# Designing a minibinder for 3-dehydroquinate dehydratase

The target is bacterial 3-dehydroquinate dehydratase, an enzyme of the shikimate pathway. The site combines a beta strand, neighboring helices and loops, with nonpolar side chains lying among charged ones.

Target sequence: MLDDTKRVLVIHGPNMNLLGTREPRIYGKTSLQEVDRQLGRLSRELGLRVETFQSNSEGAIIDKIQSATPDGFSAIIINPAGYSSTSVAIRDAIAGASLPTVEVHVSNVFSREPFRQNMLTAGACRGMICGMGVESYHLALRAVALMLNTHG

Starting binder sequence: EKPFKKPLGEKEILKKFDIEYDDDVEDGEDVEYGVIILNPNEFTREMVKELLKAAFEILKEKKPAKLIILLPLAGDMSQAPKQRKAAAKADQ

Here is the predicted structure of the unmutated complex.
């Protein structure tokens, strides 16, 4: 109709506020603010609107996921960070939102400690992209764009 | 098309999805890998093709230098860790 642009919620989990300064050999030097800016630019190219959110709190992340549908979002991109291998609660929130959801990580979690390799939250997602640096987010947004432009 | 019966290596995926990509990186143990896992019940072949084209443009920047791409059998995202291990072995 008048503003039919689909909205995508991007959630950054614990410690993502330190992106660009912590362990740059693992996570690179790009700040979270720059990631969000890049996502904004790419979303315009893809005909989408992006809103981003970061929290270190499991509960706040769950609340934000729950708010996505009533707030009019059509999809979620989530980097649950360390919660990806531990949080049944976040997994259940993703499943309950009933929105297309893609999980992302900057690093390749499968080449790190074995305890990071349990895909607990990703099990509720339609895809997972890791190890592409900040471009993991870019690919996730492209995946979401493809899912939202396809009505099967 | 049914889900893959076994993990496919990077070159087999490129061929299967008709993606042109000149890989000038030799296989090596020190190479960083990206991992892309897509539920095949949620992504059509054309969607996978488009996403992989974008992913391989990133590889031209040589970070990561290689990809592992998984389409979990029967759309079961919980099986991807087993398929990832098999794909890494097949890529050798």
């Amino acid at each position: 109709m008048l503003d039919d642009t689909k909205r995508v919620l991007v959630i950054h989990g614990p410690n993502m506020n330190l992106l660009g300064t912590r362990e740059p050999r693992i996570y690179g030097k790009t700040s979270l603010q720059e990631v969000d800016r890049q996502l904004g630019r790419l979303s315009r190219e893809l005909g989408l609107r992006v809103e981003t959110f970061q929290s270190n709190s499991e509960g706040a992340i769950i609340d934000k996921i729950q708010s996505a549908t009533p707030d009019g979002f059509s999809a979620i991109i989530i980097n649950p960070a360390g919660y990806s291998s531990t949080s049944v609660a976040i997994r259940d929130a993703i499943a309950g939102a009933s929105l297309p959801t893609v999980e992302v990580h900057v690093s390749n979690v499968f080449s790190r400690e074995p305890f990071r390799q349990n895909m607990l939250t990703a099990g509720a997602c339609r895809g997972m992209i890791c190890g592409m640096g900040v471009e993991s987010y870019h690919l996730a947004l492209r995946a979401v764009a493809l899912m939202l432009n396809t009505h099967g | 098309e049914k889900p893959f019966k076994k993990p496919l290596g990077e070159k087999e995926i490129l061929k299967k999805f008709d993606i042109e990509y000149d890989d000038d990186v030799e296989d090596g143990e020190d190479v960083e890998y990206g991992v892309i896992i897509l539920n095949p019940n949620e992504f059509t072949r054309e969607m996978v093709k488009e996403l992989l084209k974008a992913a391989f443009e990133i590889l031209k920047e040589k970070k990561p230098a290689k990809l592992i791409i998984l389409l979990p059998l029967a759309g079961d995202m919980s099986q991807a860790p087993k398929q990832r291990k098999a794909a890494a072995k097949a890529d050798q």

All structures and binding changes here are computational predictions, with nothing measured experimentally. Each variant is built on the baseline, the best design so far, and compared with it. The binder has 92 residues, and every target residue named below is numbered above 100.

## 1. Val35Trp + Ala55Ile + Met77Glu

Problem: What do two larger side chains and a new loop charge do?

Solution: The variant ranks far worse. In the baseline, Val35 in the binder's first strand touches the target's Phe110 and Cys130, Ala55 meets Leu139, and Met77 lies against Gly123 and Gly127. The variant cannot be placed reliably, so crowding is only a guess, and no single mutation can be blamed.

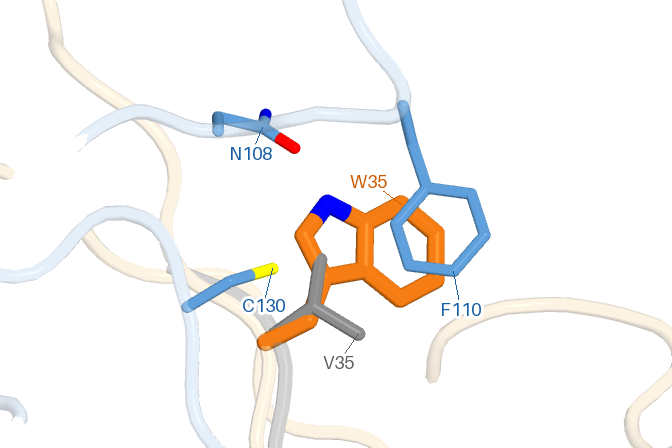
Val35Trp, with the old side chain in gray, the new one in orange, and target residues Asn108, Phe110 and Cys130 in blue. These views use one predicted model apiece and draw its polar contacts as dashes; a bond that most other predictions lack is treated as absent in the text.

## 2. Ala54Leu

Problem: Does a longer side chain on the second helix matter?

Solution: Ala54Leu is predicted to be neutral, and the baseline stays. Alanine only grazes the target's Leu139 and Arg142, whereas leucine rests against Arg142. That extra contact apparently adds little.

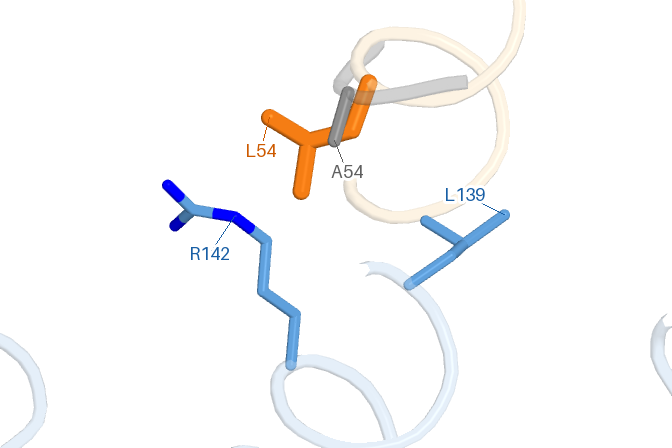
Ala54Leu beside target residues Leu139 and Arg142.

## 3. Phe43Gln + Met47Asn

Problem: What happens when two nonpolar side chains become amides?

Solution: Predicted affinity decreases sharply. The binder's loop residue Phe43 normally contacts Arg126, Ala143 and Met147, while Met47 on the second helix covers Leu146 and Met147. No dependable binding arrangement emerges, plausibly because two polar amides are a poor match for this greasy patch.

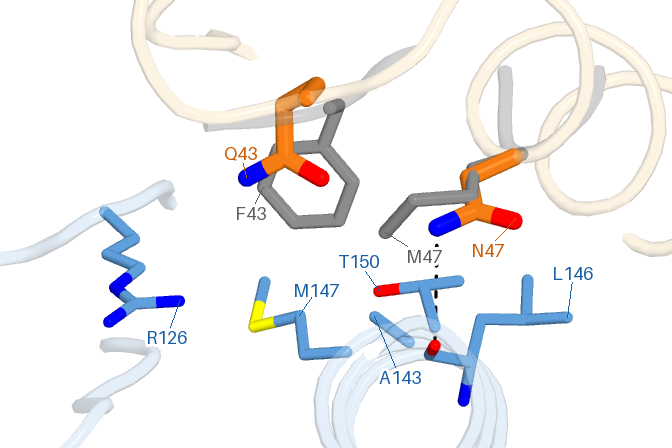
Phe43Gln + Met47Asn with target residues Arg126, Ala143, Leu146 and Met147.

## 4. Val35Thr + Phe43Tyr + Leu51Met

Problem: How do three chemically modest mutations fare together?

Solution: They are predicted to be strongly deleterious. Thr35 keeps valine's contacts, including the backbone hydrogen bond to Cys130, and Met51 adds Leu146 to leucine's partners. Tyr43 retains Met147 but loses Arg126 and Ala143. Its hydroxyl may fit poorly there, although that mutation is not tested alone.

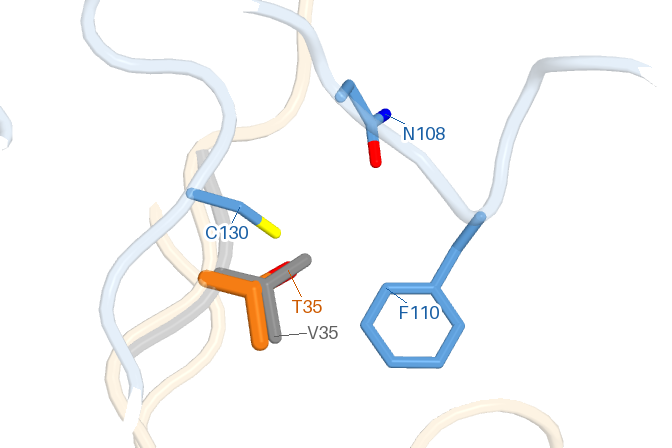
Val35Thr with target residues Asn108, Phe110 and Cys130.

## 5. Val35Asn + Glu42Asp + Leu51Trp

Problem: What about a polar strand residue, a shorter acid and a large ring?

Solution: This combination ranks much worse. In the baseline, Val35 sits against Phe110, Glu42 forms a salt bridge with Arg126, and Leu51 meets Leu139, Arg142 and Ala143. Any of these could be disturbed, but the modelled complex is too uncertain to say which.

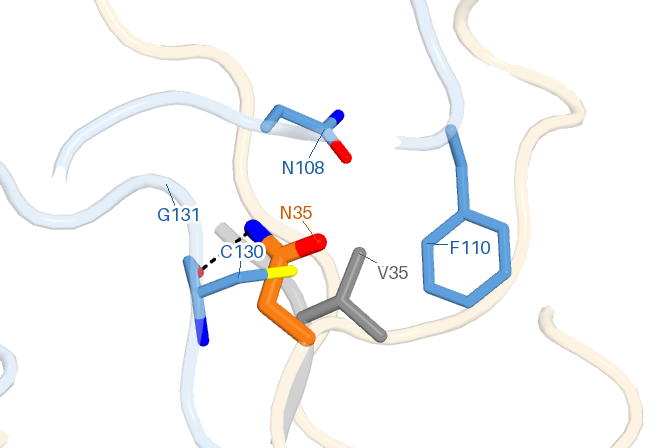
Val35Asn near target residues Asn108, Phe110, Cys130 and Gly131.

## 6. Glu42Val + Arg84Val

Problem: What follows when two charged residues become valines?

Solution: Predicted affinity increases, and both mutations enter the baseline. Val42 gives up the salt bridge but still touches Arg126 and now reaches Met147. On the third helix, Val84 contacts Phe110 as arginine did. Compact nonpolar side chains may suit these methionine and phenylalanine surfaces, though the two contributions cannot be separated.

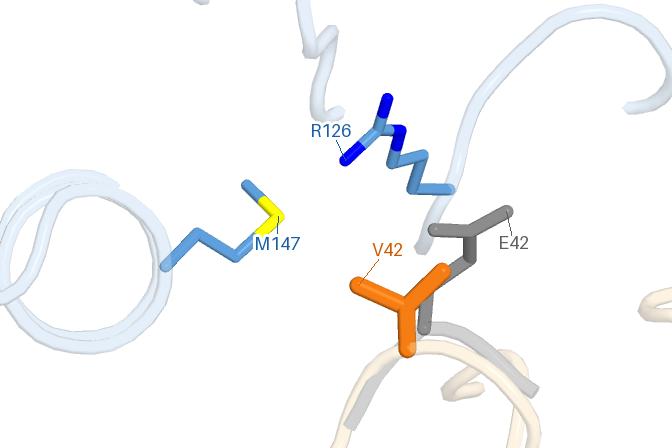
Glu42Val with target residues Arg126 and Met147.

## 7. Glu57Lys

Problem: Does reversing a charge on the second helix make a difference?

Solution: Glu57Lys ranks worse. Neither side chain makes lasting contact with the target. Elsewhere, the binder's Leu59 loses Met132 while Ile37 gains Met119, among other shifts that do not clearly explain the result.

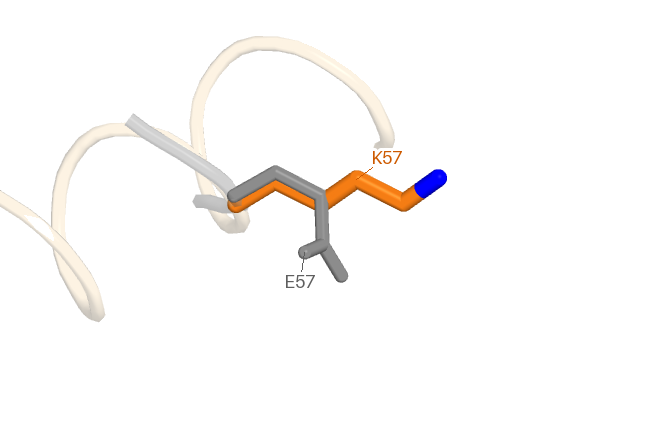
Glu57Lys, with no target residue near enough to draw.

## 8. Ile37Val

Problem: What does removing one carbon from the first strand do?

Solution: Ile37Val is predicted to be damaging. Valine preserves both the backbone hydrogen bond and the packing with Met128, but loses Phe110. Isoleucine's extra reach probably helps cover that aromatic ring. Nearby, Val35 also stops packing against Cys130.

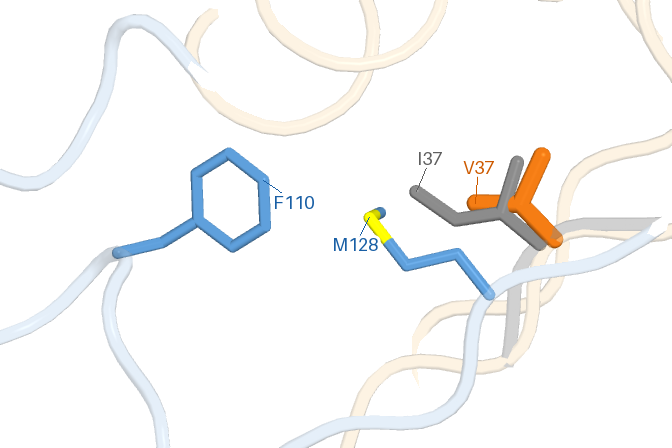
Ile37Val beside target residues Phe110 and Met128.

## 9. Ala54Asp + Ile58Asn

Problem: How does the second helix respond to two polar substitutions?

Solution: Predicted affinity decreases. Asp54 gains a salt bridge with Arg142, but where Ile58 lay against Met132, Glu135 and Leu139, asparagine only brushes Glu135 and Arg142. The new charge pair seemingly cannot make up for the lost nonpolar packing.

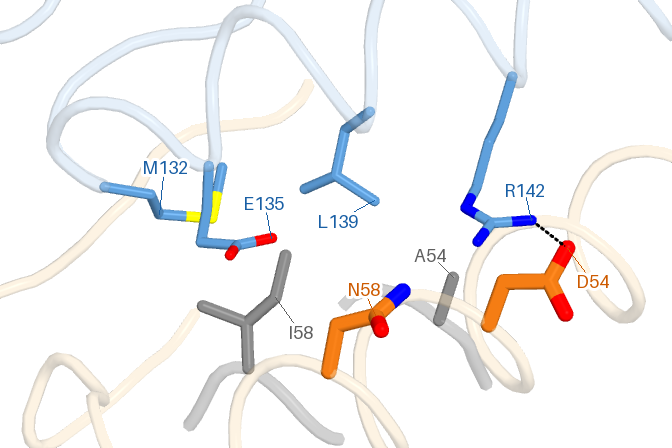
Ala54Asp + Ile58Asn with target residues Met132, Glu135, Leu139 and Arg142.

## 10. Leu38Asn

Problem: What if a leucine in the first strand becomes polar?

Solution: Leu38Asn is predicted to be beneficial and is carried forward. Both side chains only skim Arg126 and Gly127, and no new contact appears elsewhere. Leu51 and Met77 even lose some packing, so the contacts leave this gain unexplained.

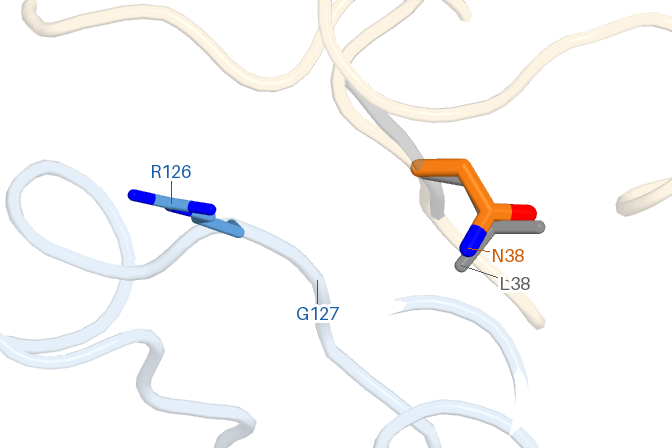
Leu38Asn near target residues Arg126 and Gly127.

## 11. Asn39Ser

Problem: Does a smaller polar residue in the adjoining loop change anything?

Solution: Asn39Ser ranks far worse. Serine keeps asparagine's backbone hydrogen bond and packing with Arg126. However, the binder's Phe43 loses Arg126 and Met47 loses Met147. This suggests an indirect effect on loop shape, though it hardly accounts for so large a drop.

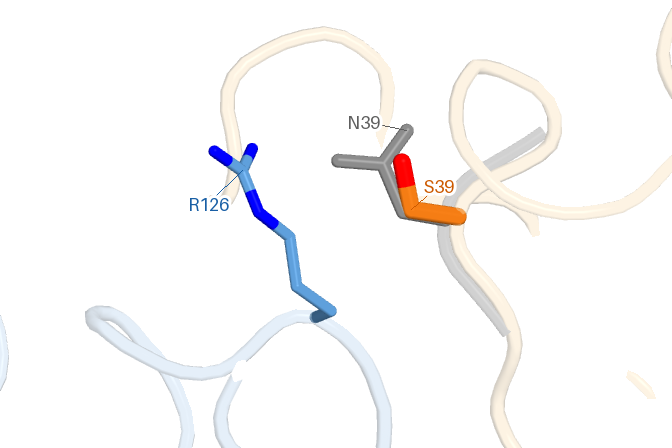
Asn39Ser beside target residue Arg126.

## 12. Leu67Met + Gly75Leu

Problem: What comes of changing the second strand and a loop glycine together?

Solution: The pair is predicted to be severely damaging. In the baseline, Leu67 lightly touches Met132 and Gly75 just reaches Gly123. The variant yields no trustworthy placement. Leucine might crowd the loop or restrict a backbone shape that glycine allows, but this is speculation.

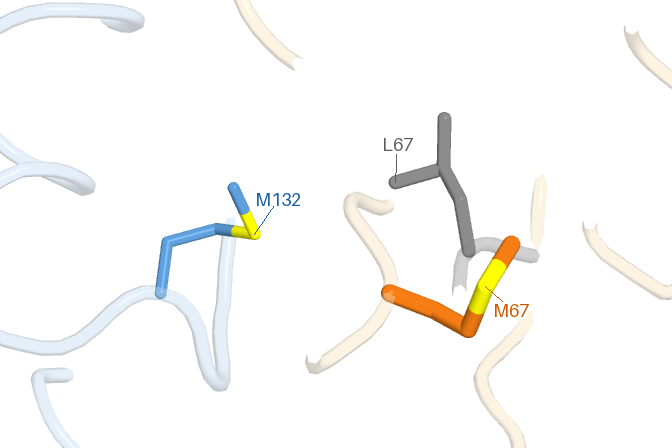
Leu67Met with target residue Met132.

## 13. Glu57Lys + Lys66Met + Leu67Lys

Problem: How does Glu57Lys fare alongside mutations at two adjacent positions?

Solution: The variant ranks better, and all three mutations join the baseline. Loop residue Met66 settles against Gly131 and Met132, where lysine had no stable contact. Lys67 gives up leucine's faint touch on Met132, and position 57 remains off the interface. Leu51 also gains Arg142 and Leu146. Methionine's flexible, nonpolar chain is a plausible contributor, but no variant isolates it.

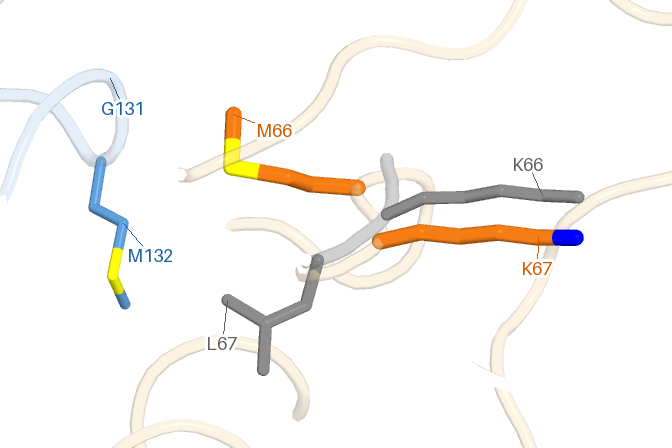
Lys66Met + Leu67Lys with target residues Gly131 and Met132.

## 14. Asn39Ala + Met47Gln + Met77Phe

Problem: What is the net effect of trimming an asparagine and replacing two methionines?

Solution: The set is predicted to be tolerated, ranking about level, and is not kept. Ala39 holds the backbone bond to Arg126. Gln47 loses Met147 and Thr150 but hydrogen bonds to the backbone of Leu146. Phe77 extends beyond Met119 to Ala122, Gly123 and Met128. Gains and losses may cancel.

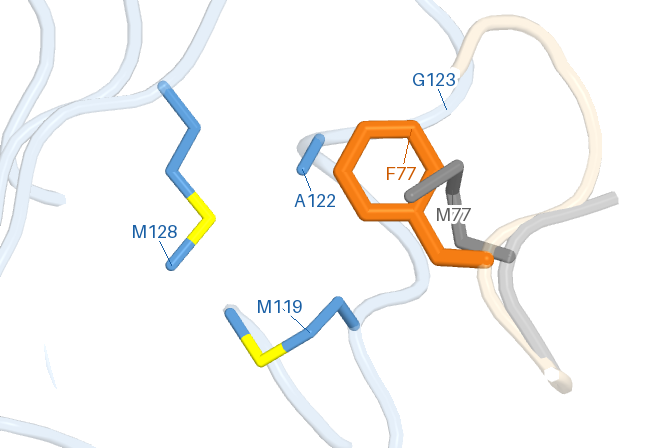
Met77Phe among target residues Met119, Ala122, Gly123 and Met128.

## 15. Lys62Leu

Problem: Does removing a positive charge from the second helix matter?

Solution: Predicted affinity is essentially unchanged, so the baseline stands. Leucine leans on Glu135 just as lysine did. The binder's neighboring Lys63 picks up a salt bridge with Glu135, perhaps offsetting packing lost by Ile36 and Leu51.

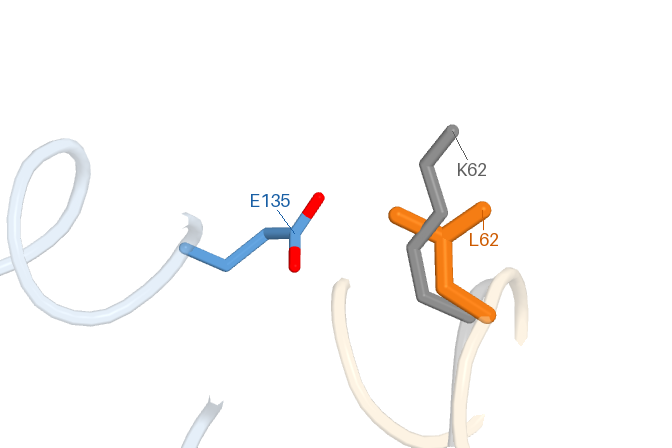
Lys62Leu beside target residue Glu135.

## 16. Gly34Tyr + Leu51Trp

Problem: What do aromatic rings on the first strand and second helix bring?

Solution: Together they are predicted to be deleterious. Tyr34 turns glycine's slight contact into packing with Gly131 and Met132, while the binder's Met66 loses those same partners. Trp51 trades Arg142 for Ile129. Both new residues also hydrogen bond to the target's backbone, yet tyrosine may simply be displacing a useful contact.

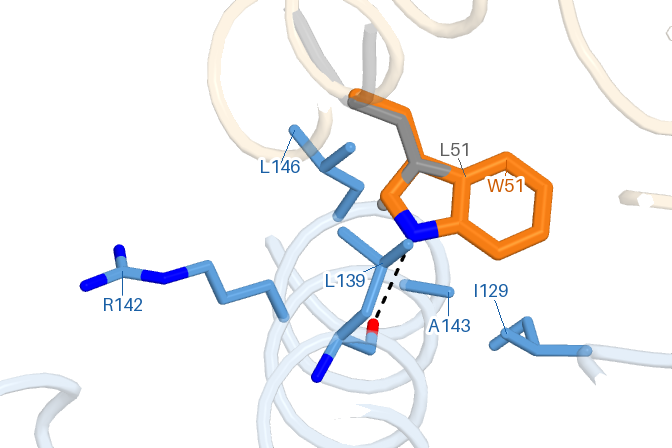
Leu51Trp with target residues Ile129, Leu139, Arg142, Ala143 and Leu146.

## 17. Gly34His + Asn39Glu + Ala80Phe

Problem: How do two rings and an acidic loop residue combine?

Solution: Predicted affinity decreases greatly. His34 gains hydrogen bonds to the backbone of Gly131 and Met132, and Phe80 touches Phe110 as alanine did. Glu39 forms a salt bridge with Arg126 but loses the backbone bond to it. That loss may matter, as may Leu51 parting from Arg142 and Leu146.

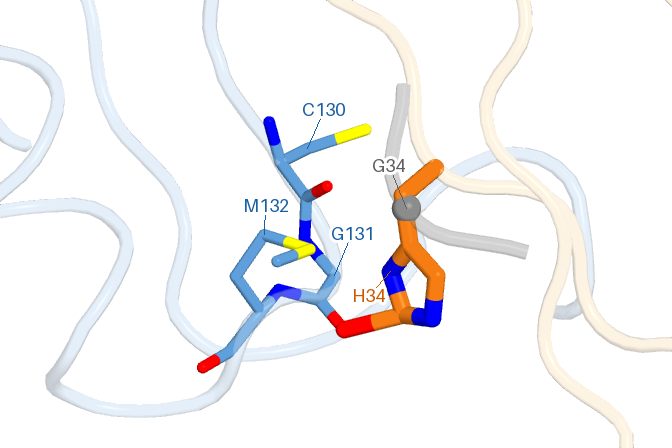
Gly34His near target residues Cys130, Gly131 and Met132.

## The final design

Variant 13 is the best overall and ranks far better than the start. It carries Leu38Asn + Glu42Val + Glu57Lys + Lys66Met + Leu67Lys + Arg84Val.

Final sequence: EKPFKKPLGEKEILKKFDIEYDDDVEDGEDVEYGVIINNPNVFTREMVKELLKAAFKILKEKKPAMKIILLPLAGDMSQAPKQVKAAAKADQ

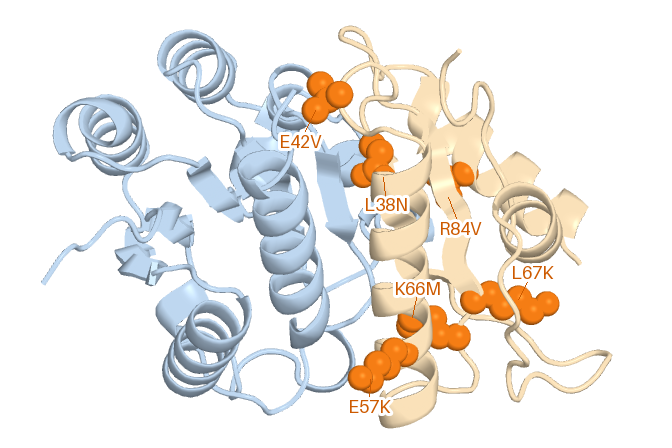
The final complex, with the target in pale blue, the binder in pale orange and side chains that differ from the start as orange spheres.

## What this target wants

The predictions favor a binder strand and loop paired with the target's backbone: Val35 with Cys130, Ile37 with Met128, and Asn39 with Arg126. Side chains matter too. Isoleucine at 37 reaches Phe110 where valine falls short, and serine at 39 fares badly despite keeping its hydrogen bond.

Around that strand, the predictions favor nonpolar coverage. The binder's Phe43, Met47, Leu51 and Ile58 line the target helix spanning Glu135 to Met147. Valines at 42 and 84 and methionine at 66 add nonpolar contacts, although each is supported only in combination. Position 38, at the fringe, prefers asparagine to leucine.

The predictions argue against trading this packing for polar groups, even when a salt bridge results. Rings at 34 and replacements for Val35, Phe43, Leu51 or Gly75 also call for caution, since they appear only in combinations that rank worse.